Researcher: The target is the BAZ1A bromodomain (UniProt Q9NRL2): GGVHELSAFEQLVVELVRHDDSWPFLKLVSKIQVPDYYDIIKKPIALNIIREKVNKCEYKLASEFIDDIELMFSNCFEYNPRNTSEAKAGTRLQAFFHIQAQKL

The starting antibody Fv, with heavy (HC) and light (LC) chains each numbered sequentially, is: VH: QVQLVESGGGVVQPGRSLRLSCAASGFTFSSYAMHWVRQAPGKGLEWVAVISYEGSDKYSVDSVKGRFTISRDNSKNTLFLQMNSLRAEDTAVYYCARIPRYYGGTYFDPWGQGTTVTVSS VL: QSVLTQPPSVSAAPGQKVTISCSGSSSNIGNEYVSWYQQLPGTAPKLLIYENNKRPSGIPDRFSGSKSGTSTTLGITGLQTGDEADYYCATWDDSLSGYVFGGGTKLTVL

Computed backbone of the complex, before any changes:
């Protein structure tokens, strides 16, 4: 807990946002742009939401933070077929996340 | 071959109604959101409306909201645009179009050939 | 009045190269994929470029796309008279919650 954990979560989210493959995950999917998204994805989440939760100290445990990021990737793979640019980006960013998350 | 064919255009007086149809073939129609895009004479392209694959979610631009209704019949592979209270500024070629990623995206492929609506007194 | 700004016209001789610019903002081009469409006289638009720089099957590699910041560019090399058409950029605009098109660029091959 405390200042060091919050700094680590913020640093990790910043690294994810800066990664070239973050583009599908930066913000929540628009229902108008993708009208069927919320019929399939029941727990939507994105990096901007996760970053806001870090800023508001809403994560009590590192596992809660990790769970939100893994949910983000799981949503991507549930919604997008594996041969899509979105799913490929998700695979690469998730691999990067797993490396960075070992530092927590 | 993926194909979209529009019909139902014509010449009508202001205030009247028209119903456009778009017949789809060569793909699983019920797996994709469908769109209408229009083009006024000598002008550019304007996105008009979208409908979800089940037909439950519908959105349209403000200029036609309340007057135009997008709908679909998945059993007949047909998209519709009901246009009520037509105005001169609705004069355009109307295209149906698909975004080929049924999860959404930012590109339209294919387009139909278009059907012309002329609203004049 | 187009959200996306394109030059109204461009021209070049057969065999030459031309570029068509499209300027937007962070609410559209800056954070969204761009597509380009060719509209030959009297015909429906046809997808030319998607996801900023990808070509669908059947589009020759003399057509190219690029994106930098809030601007995107369509490049055409080896111009042919059959390339005379209107060209439109398009993307999603998050502020308007809708798809937006550029005003179009008429290409003349002299």
């Amino acid at each position: 807990g405390g200042v060091h954990e919050l700094s680590a979560f913020e640093q990790l989210v910043v690294e994810l946002v800066r990664h070239d493959d973050s583009w599908p995950f930066l913000k929540l999917v628009s229902k108008i742009q993708v009208p069927d998204y919320y019929d399939i994805i029941k727990k939507p989440i994105a990096l901007n939401i996760i970053r806001e939760k870090v800023n508001k100290c809403e994560y009590k445990l590192a596992s809660e933070f990790i769970d939100d990021i893994e949910l983000m990737f799981s949503n991507c793979f549930e919604y997008n077929p594996r041969n899509t640019s979105e799913a490929k980006a998700g695979t690469r960013l998730q691999a990067f996340f797993h490396i960075q998350a070992q530092k927590l | 071959q993926v194909q979209l064919v529009e019909s139902g255009g014509g010449v009508v007086q202001p205030g009247r109604s028209l119903r456009l149809s778009c017949a789809a073939s060569g793909f699983t129609f019920s797996s994709y959101a469908m769109h209408w895009v229009r083009q006024a004479p000598g002008k550019g392209l304007e996105w008009v409306a979208v409908i979800s694959y089940e037909g439950s979610d519908k959105y349209s631009v403000d200029s036609v909201k309340g007057r135009f209704t997008i709908s679909r019949d998945n059993s007949k592979n047909t998209l519709f645009l009901q246009m009520n209270s037509l105005r001169a500024e609705d004069t355009a070629v109307y295209y149906c179009a698909r975004i080929p990623r049924y999860y959404g995206g930012t590109y339209f492929d294919p387009w139909g050939q278009g059907t012309t609506v002329t609203v004049s007194s | 009045q187009s959200v996306l700004t394109q030059p109204p016209s461009v021209s070049a001789a057969p065999g030459q190269k031309v570029t068509i610019s499209c300027s937007g903002s962070s609410s559209n081009i800056g954070n969204e994929y761009v597509s380009w469409y060719q509209q030959l006289p009297g015909t429906a638009p046809k997808l030319l470029i998607y996801e900023n720089n990808k070509r669908p099957s059947g589009i020759p590699d003399r057509f190219s796309g690029s994106k930098s910041g809030t601007s995107t560019t369509l490049g055409i090399t080896g111009l042919q008279t059959g390339d005379e058409a209107d060209y439109y950029c398009a993307t999603w605009d998050d502020s308007l919650s809708g798809y937006v098109f550029g005003g179009g660029t008429k290409l003349t091959v002299l």

Modeller: All structures and outcomes here are computed predictions, untested by experiment.

Researcher: Take HC R101Y, Y103S and G104L. HC Arg101 has no stable contact, Tyr103 rests against target Pro81, and HC Gly104 grazes target Gln33. True or false: this mutant outperforms the start, our template.

Modeller: False; it is predicted to underperform, so the template stays. HC Leu104 meets target Glu86 and makes a backbone hydrogen bond to Gln33, perhaps too little to offset losing Pro81.

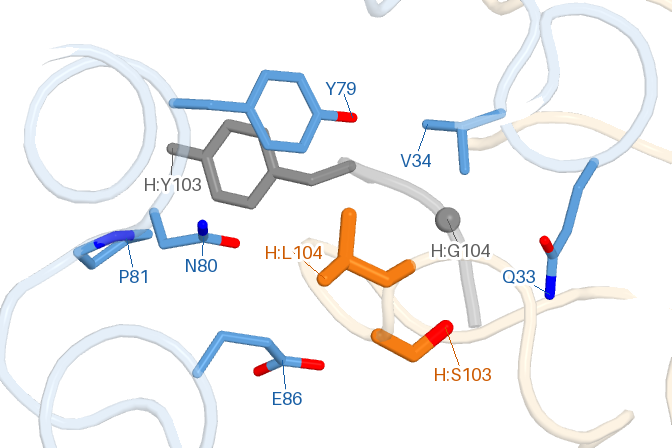
HC G104L and Y103S near target Gln33, Pro81 and Glu86, with old side chains gray, new ones orange and the target blue. The close-ups each come from a single predicted structure, whose polar contacts are dashed; the text follows the consensus of the predictions, so the two can differ.

Researcher: Suppose those same residues instead undergo HC R101Y, Y103A and G104R. Which way does binding move?

Modeller: Nowhere, by prediction, so nothing is kept. HC Arg104 lies against target Glu86, where a positive side chain may suit better than leucine.

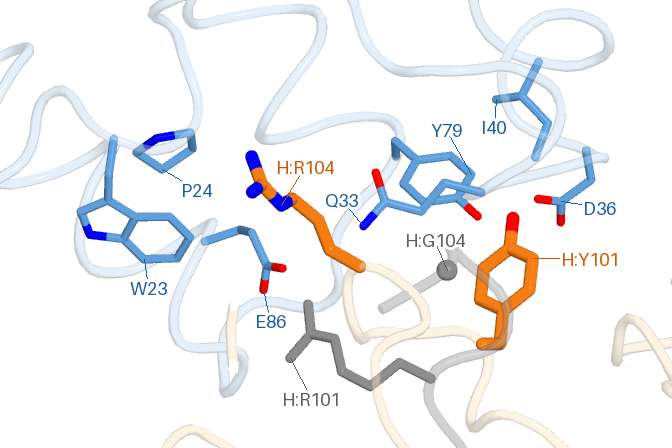
HC G104R and R101Y near target Asp36, Tyr79 and Glu86.

Researcher: I'm considering ordering HC E54R and Y103L with LC W92V. HC Glu54 sits near the similarly charged target Asp39, HC Tyr103 meets Pro81, and LC Trp92 covers target Ser30, Ile32 and Gln33. Better or worse?

Modeller: Predicted binding is far worse, and the template stands. No reliable pose emerges, so contacts cannot explain it, though losing the broad tryptophan ring is a plausible cause.

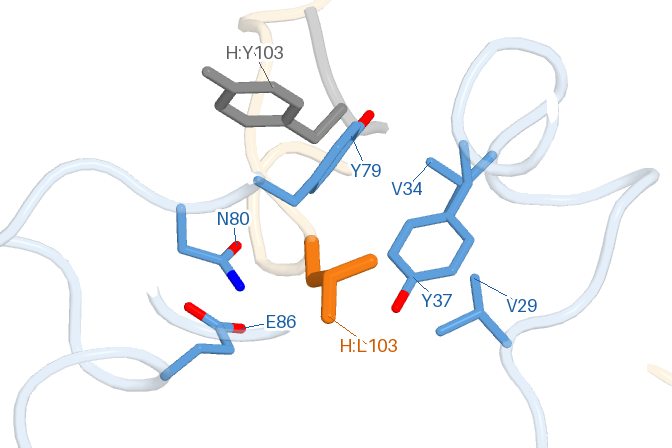
HC Y103L near target Tyr37, Tyr79 and Glu86, with the old binder overlaid on the new pose.

Researcher: Does combining HC E54R, R101Y, Y103S and G104R, replacing residues we've already met, reduce affinity?

Modeller: No, predicted affinity rises slightly, making this the template. HC Tyr101 contacts target Asp36, while HC Arg104 lies against target Pro24, Val29 and Glu86, hydrogen-bonding to Pro24's backbone. HC Arg54 only grazes target Asp39 but may relieve repulsion.

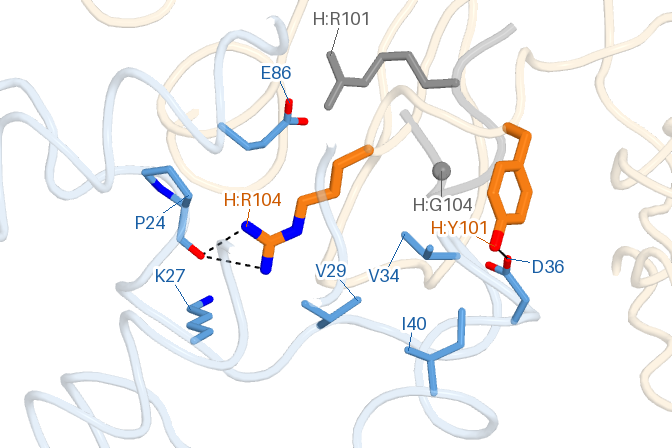
HC G104R and R101Y near target Pro24, Val29, Asp36 and Glu86.

Researcher: HC Val50 brushes target Ile32 and Pro35, and HC Arg54 brushes Asp39. True or false: HC V50Y with R54E beats the template.

Modeller: False; it is modelled as slightly weaker and dropped. HC Tyr50 reaches target Ile32 and the Lys31 backbone, but HC Arg104 loses target Pro24, possibly outweighing that gain.

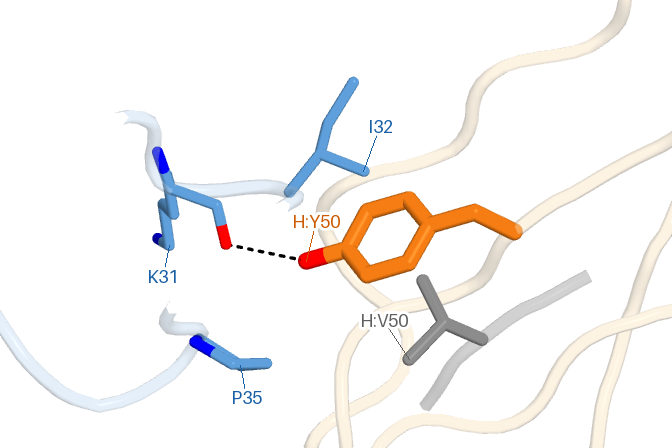
HC V50Y near target Lys31, Ile32 and Pro35.

Researcher: If the template acquires HC R54E and Y102L, replacing a ring that rests on target Pro81, where does binding go?

Modeller: Slightly downward in the prediction, so neither stays. HC Leu102 bonds through its backbone to target Tyr79. Lost ring packing or renewed repulsion from target Asp39 could be responsible.

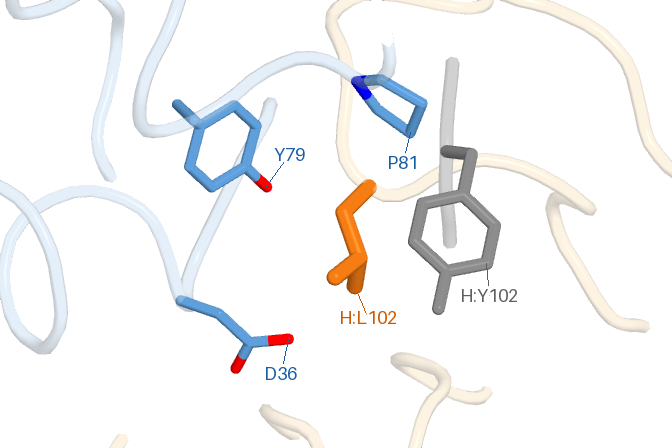
HC Y102L near target Asp36, Tyr79 and Pro81.

Researcher: Would HC I99K with LC Y33F and G98A bind better or worse? Of the old residues, only LC Tyr33 has a consistent partner, target Trp23.

Modeller: Better, as modelled, and this becomes the template. LC Phe33 contacts target Trp23 and Ser85, HC Lys99 skims target Gln33 and Val34, and LC Ala98 has no lasting contact. HC Tyr101 gains target Ile40. The loops may fit more snugly, but no substitution can be singled out.

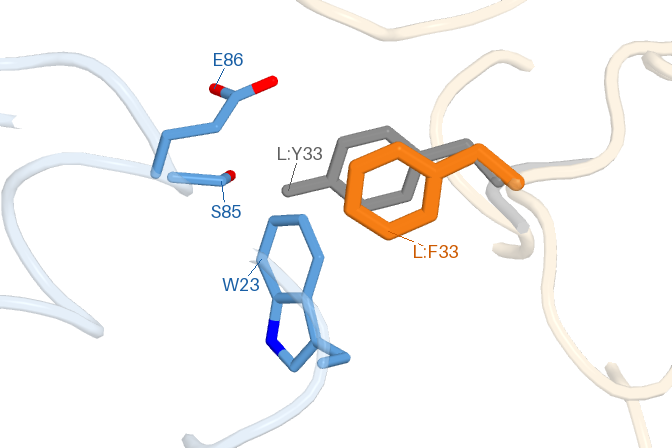
LC Y33F near target Trp23, Ser85 and Glu86.

Researcher: LC Asn31 has no regular partner, and LC Ser97 grazes target Ile32. Do LC N31D and S97D, with HC R54E beside target Asp39, reduce affinity?

Modeller: No, computed affinity is about level, and the template remains. LC Asp97 settles against target Ile32, but HC Asp57 loses its salt bridge to target Lys31, so gains and losses may cancel.

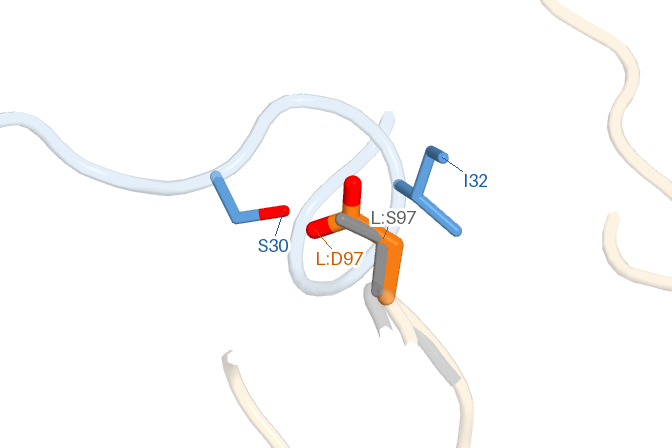
LC S97D near target Ser30 and Ile32.

Researcher: HC Ser56 skims target Asp39. HC Tyr101 contacts target Asp36 and Ile40, and its backbone bonds to Tyr79. True or false: HC S56K with Y101S outperforms the template.

Modeller: False; a tie is predicted, and neither is kept. HC Lys56 forms a salt bridge with target Asp39, perhaps balancing the lost ring, while HC Ser101 retains the backbone bond.

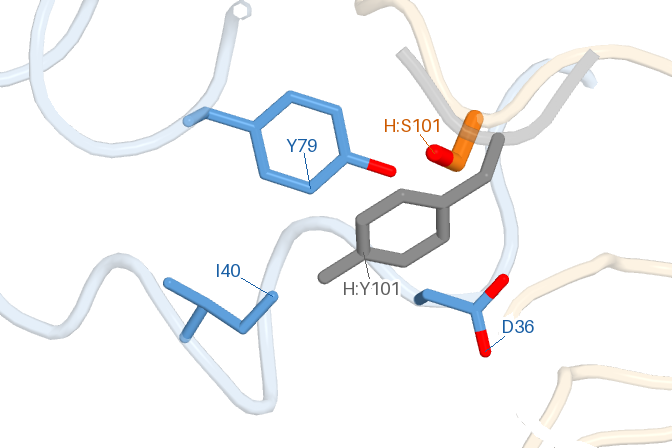
HC Y101S near target Asp36, Ile40 and Tyr79.

Researcher: LC Glu51 hydrogen-bonds to target Ser85, close to Glu86. With LC E51Y, plus LC S97D and HC R54E again, which way does binding move?

Modeller: Sharply downward, by prediction, so the template holds. LC Tyr51 reaches target Trp23 and Glu86, but both it and LC Lys54 now lack bonds to target Ser85. The other two substitutions appear in an earlier tie, casting suspicion on E51Y.

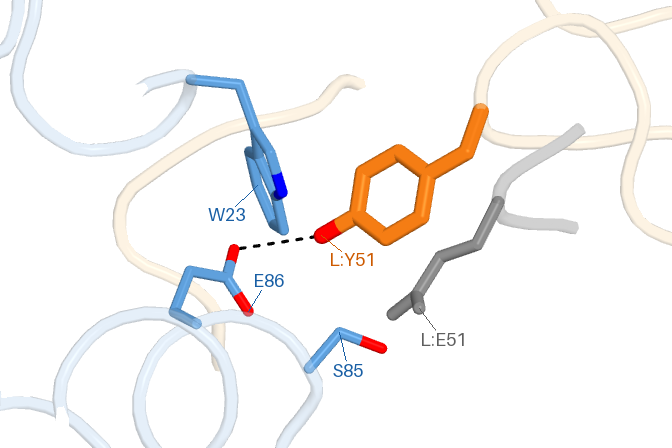
LC E51Y near target Trp23, Ser85 and Glu86.

Researcher: What about ordering the reversions HC R54E, LC F33Y and LC A98G? Their main current contact is LC Phe33 on target Trp23 and Ser85. Better or worse?

Modeller: Expected binding is far worse, so they are discarded. The pose is too uncertain to show why.

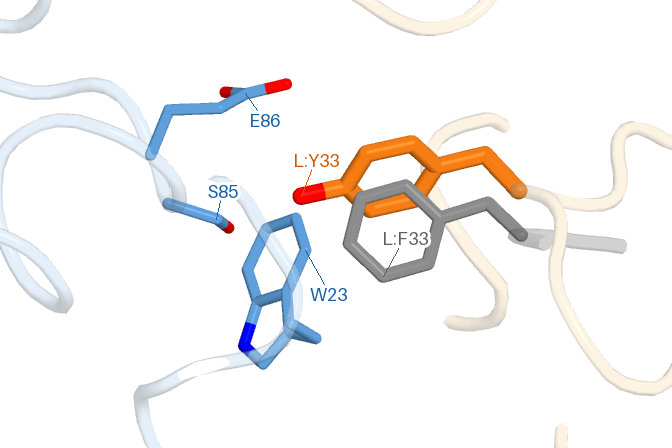
LC F33Y near target Trp23, Ser85 and Glu86.

Researcher: Do HC R54S, HC G105A and LC E32H reduce affinity? HC Arg54 grazes target Asp39, HC Gly105 lacks a partner, and LC Glu32 hydrogen-bonds to target Gln33.

Modeller: No, modelled affinity hardly changes, and the template stays. LC His32 loses that bond, but new packing by HC Tyr101 and Ser103 on target Tyr79 may compensate.

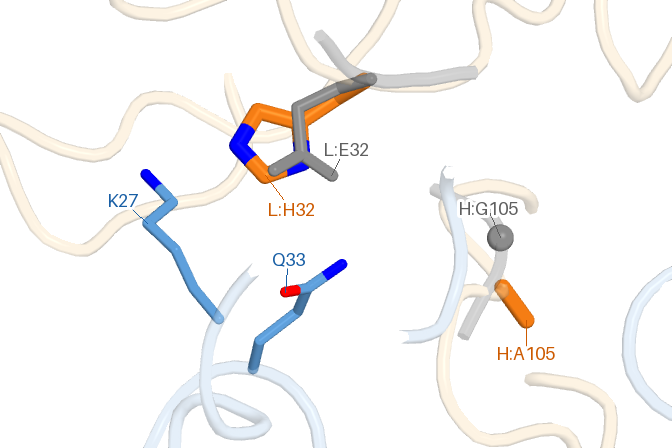
LC E32H and HC G105A near target Lys27 and Gln33.

Researcher: HC Asp57 pairs with target Lys31, while HC Ser56 and LC Ser97 brush target Asp39 and Ile32. True or false: HC S56K and D57E with LC S97D beats the template.

Modeller: True, by a slight predicted margin, and it becomes the template. HC Lys56 bridges to target Asp39, HC Glu57 trades target Lys31 for Pro35, and LC Asp97 bonds to target Ser30 while touching Ile32. These contacts may help jointly.

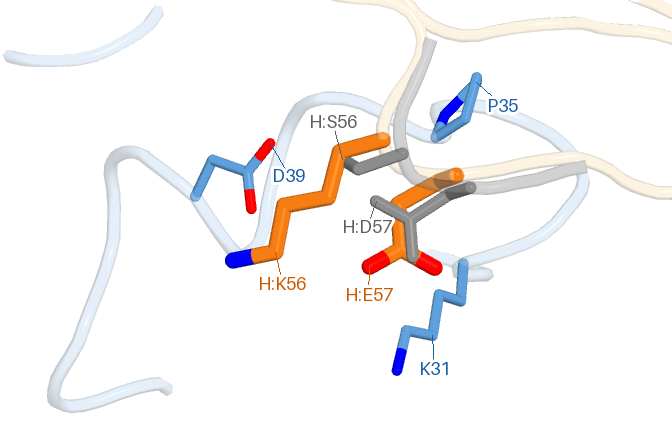
HC D57E and S56K near target Lys31, Pro35 and Asp39.

Researcher: HC Tyr101 now makes only its backbone bond to target Tyr79. Where would HC Y101S alone move binding?

Modeller: Predicted binding stays flat, so tyrosine remains. Serine keeps the bond, suggesting that the backbone matters more here than the ring.

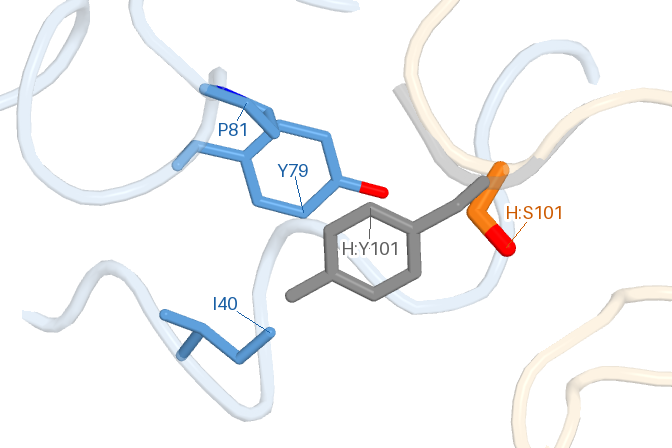
HC Y101S near target Ile40, Tyr79 and Pro81.

Researcher: HC Tyr59 spans target Lys31, Ile32 and Pro35. If I order HC Y59L, should I expect better or worse?

Modeller: Far worse predicted binding, so tyrosine stays. Leucine reaches only target Ile32, probably because it cannot cover the surface a flat ring does.

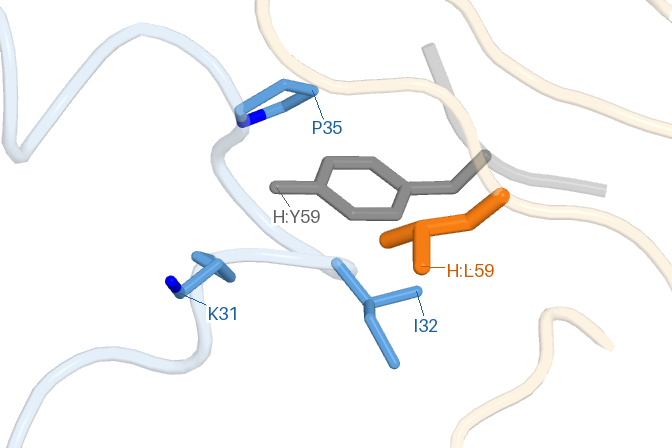
HC Y59L near target Lys31, Ile32 and Pro35.

Researcher: Which design is best overall?

Modeller: The last template, carrying HC E54R, S56K, D57E, I99K, R101Y, Y103S and G104R with LC Y33F, S97D and G98A. It is predicted to bind far better than the start, with moderate confidence in its interface: VH: QVQLVESGGGVVQPGRSLRLSCAASGFTFSSYAMHWVRQAPGKGLEWVAVISYRGKEKYSVDSVKGRFTISRDNSKNTLFLQMNSLRAEDTAVYYCARKPYYSRGTYFDPWGQGTTVTVSS VL: QSVLTQPPSVSAAPGQKVTISCSGSSSNIGNEFVSWYQQLPGTAPKLLIYENNKRPSGIPDRFSGSKSGTSTTLGITGLQTGDEADYYCATWDDSLDAYVFGGGTKLTVL

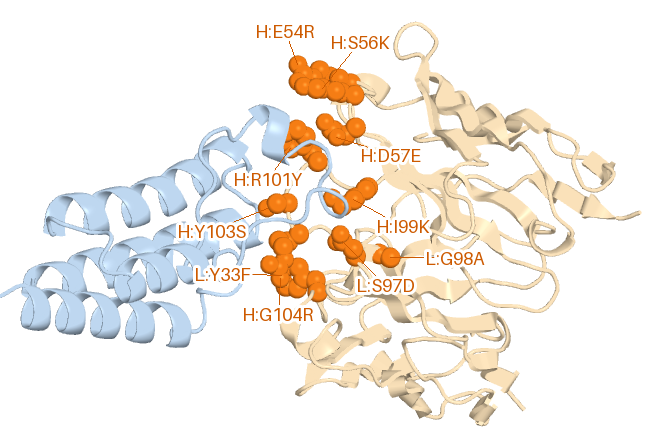
The final complex, with the target pale blue, the binder pale orange and substituted side chains as orange spheres.

Researcher: What does this target want from a binder?

Modeller: The predictions favor aromatic cover over the target's Ser30 to Pro35 loop, most clearly from HC Tyr59 and probably from LC Trp92. The favored design also puts rings on target Trp23 and Pro81, through LC Phe33 and HC Tyr102.

Around these, they favor positive side chains near target Asp39 and Glu86 (HC Lys56 and Arg104), an acid at target Lys27 (LC Asp94), and hydrogen bonds to target Ser85 (LC Glu51 and Lys54), although none is tested alone. HC position 101 tolerates serine. They argue against shrinking HC Tyr59 and, less directly, against shrinking LC Trp92 or placing a bulky ring at LC position 51.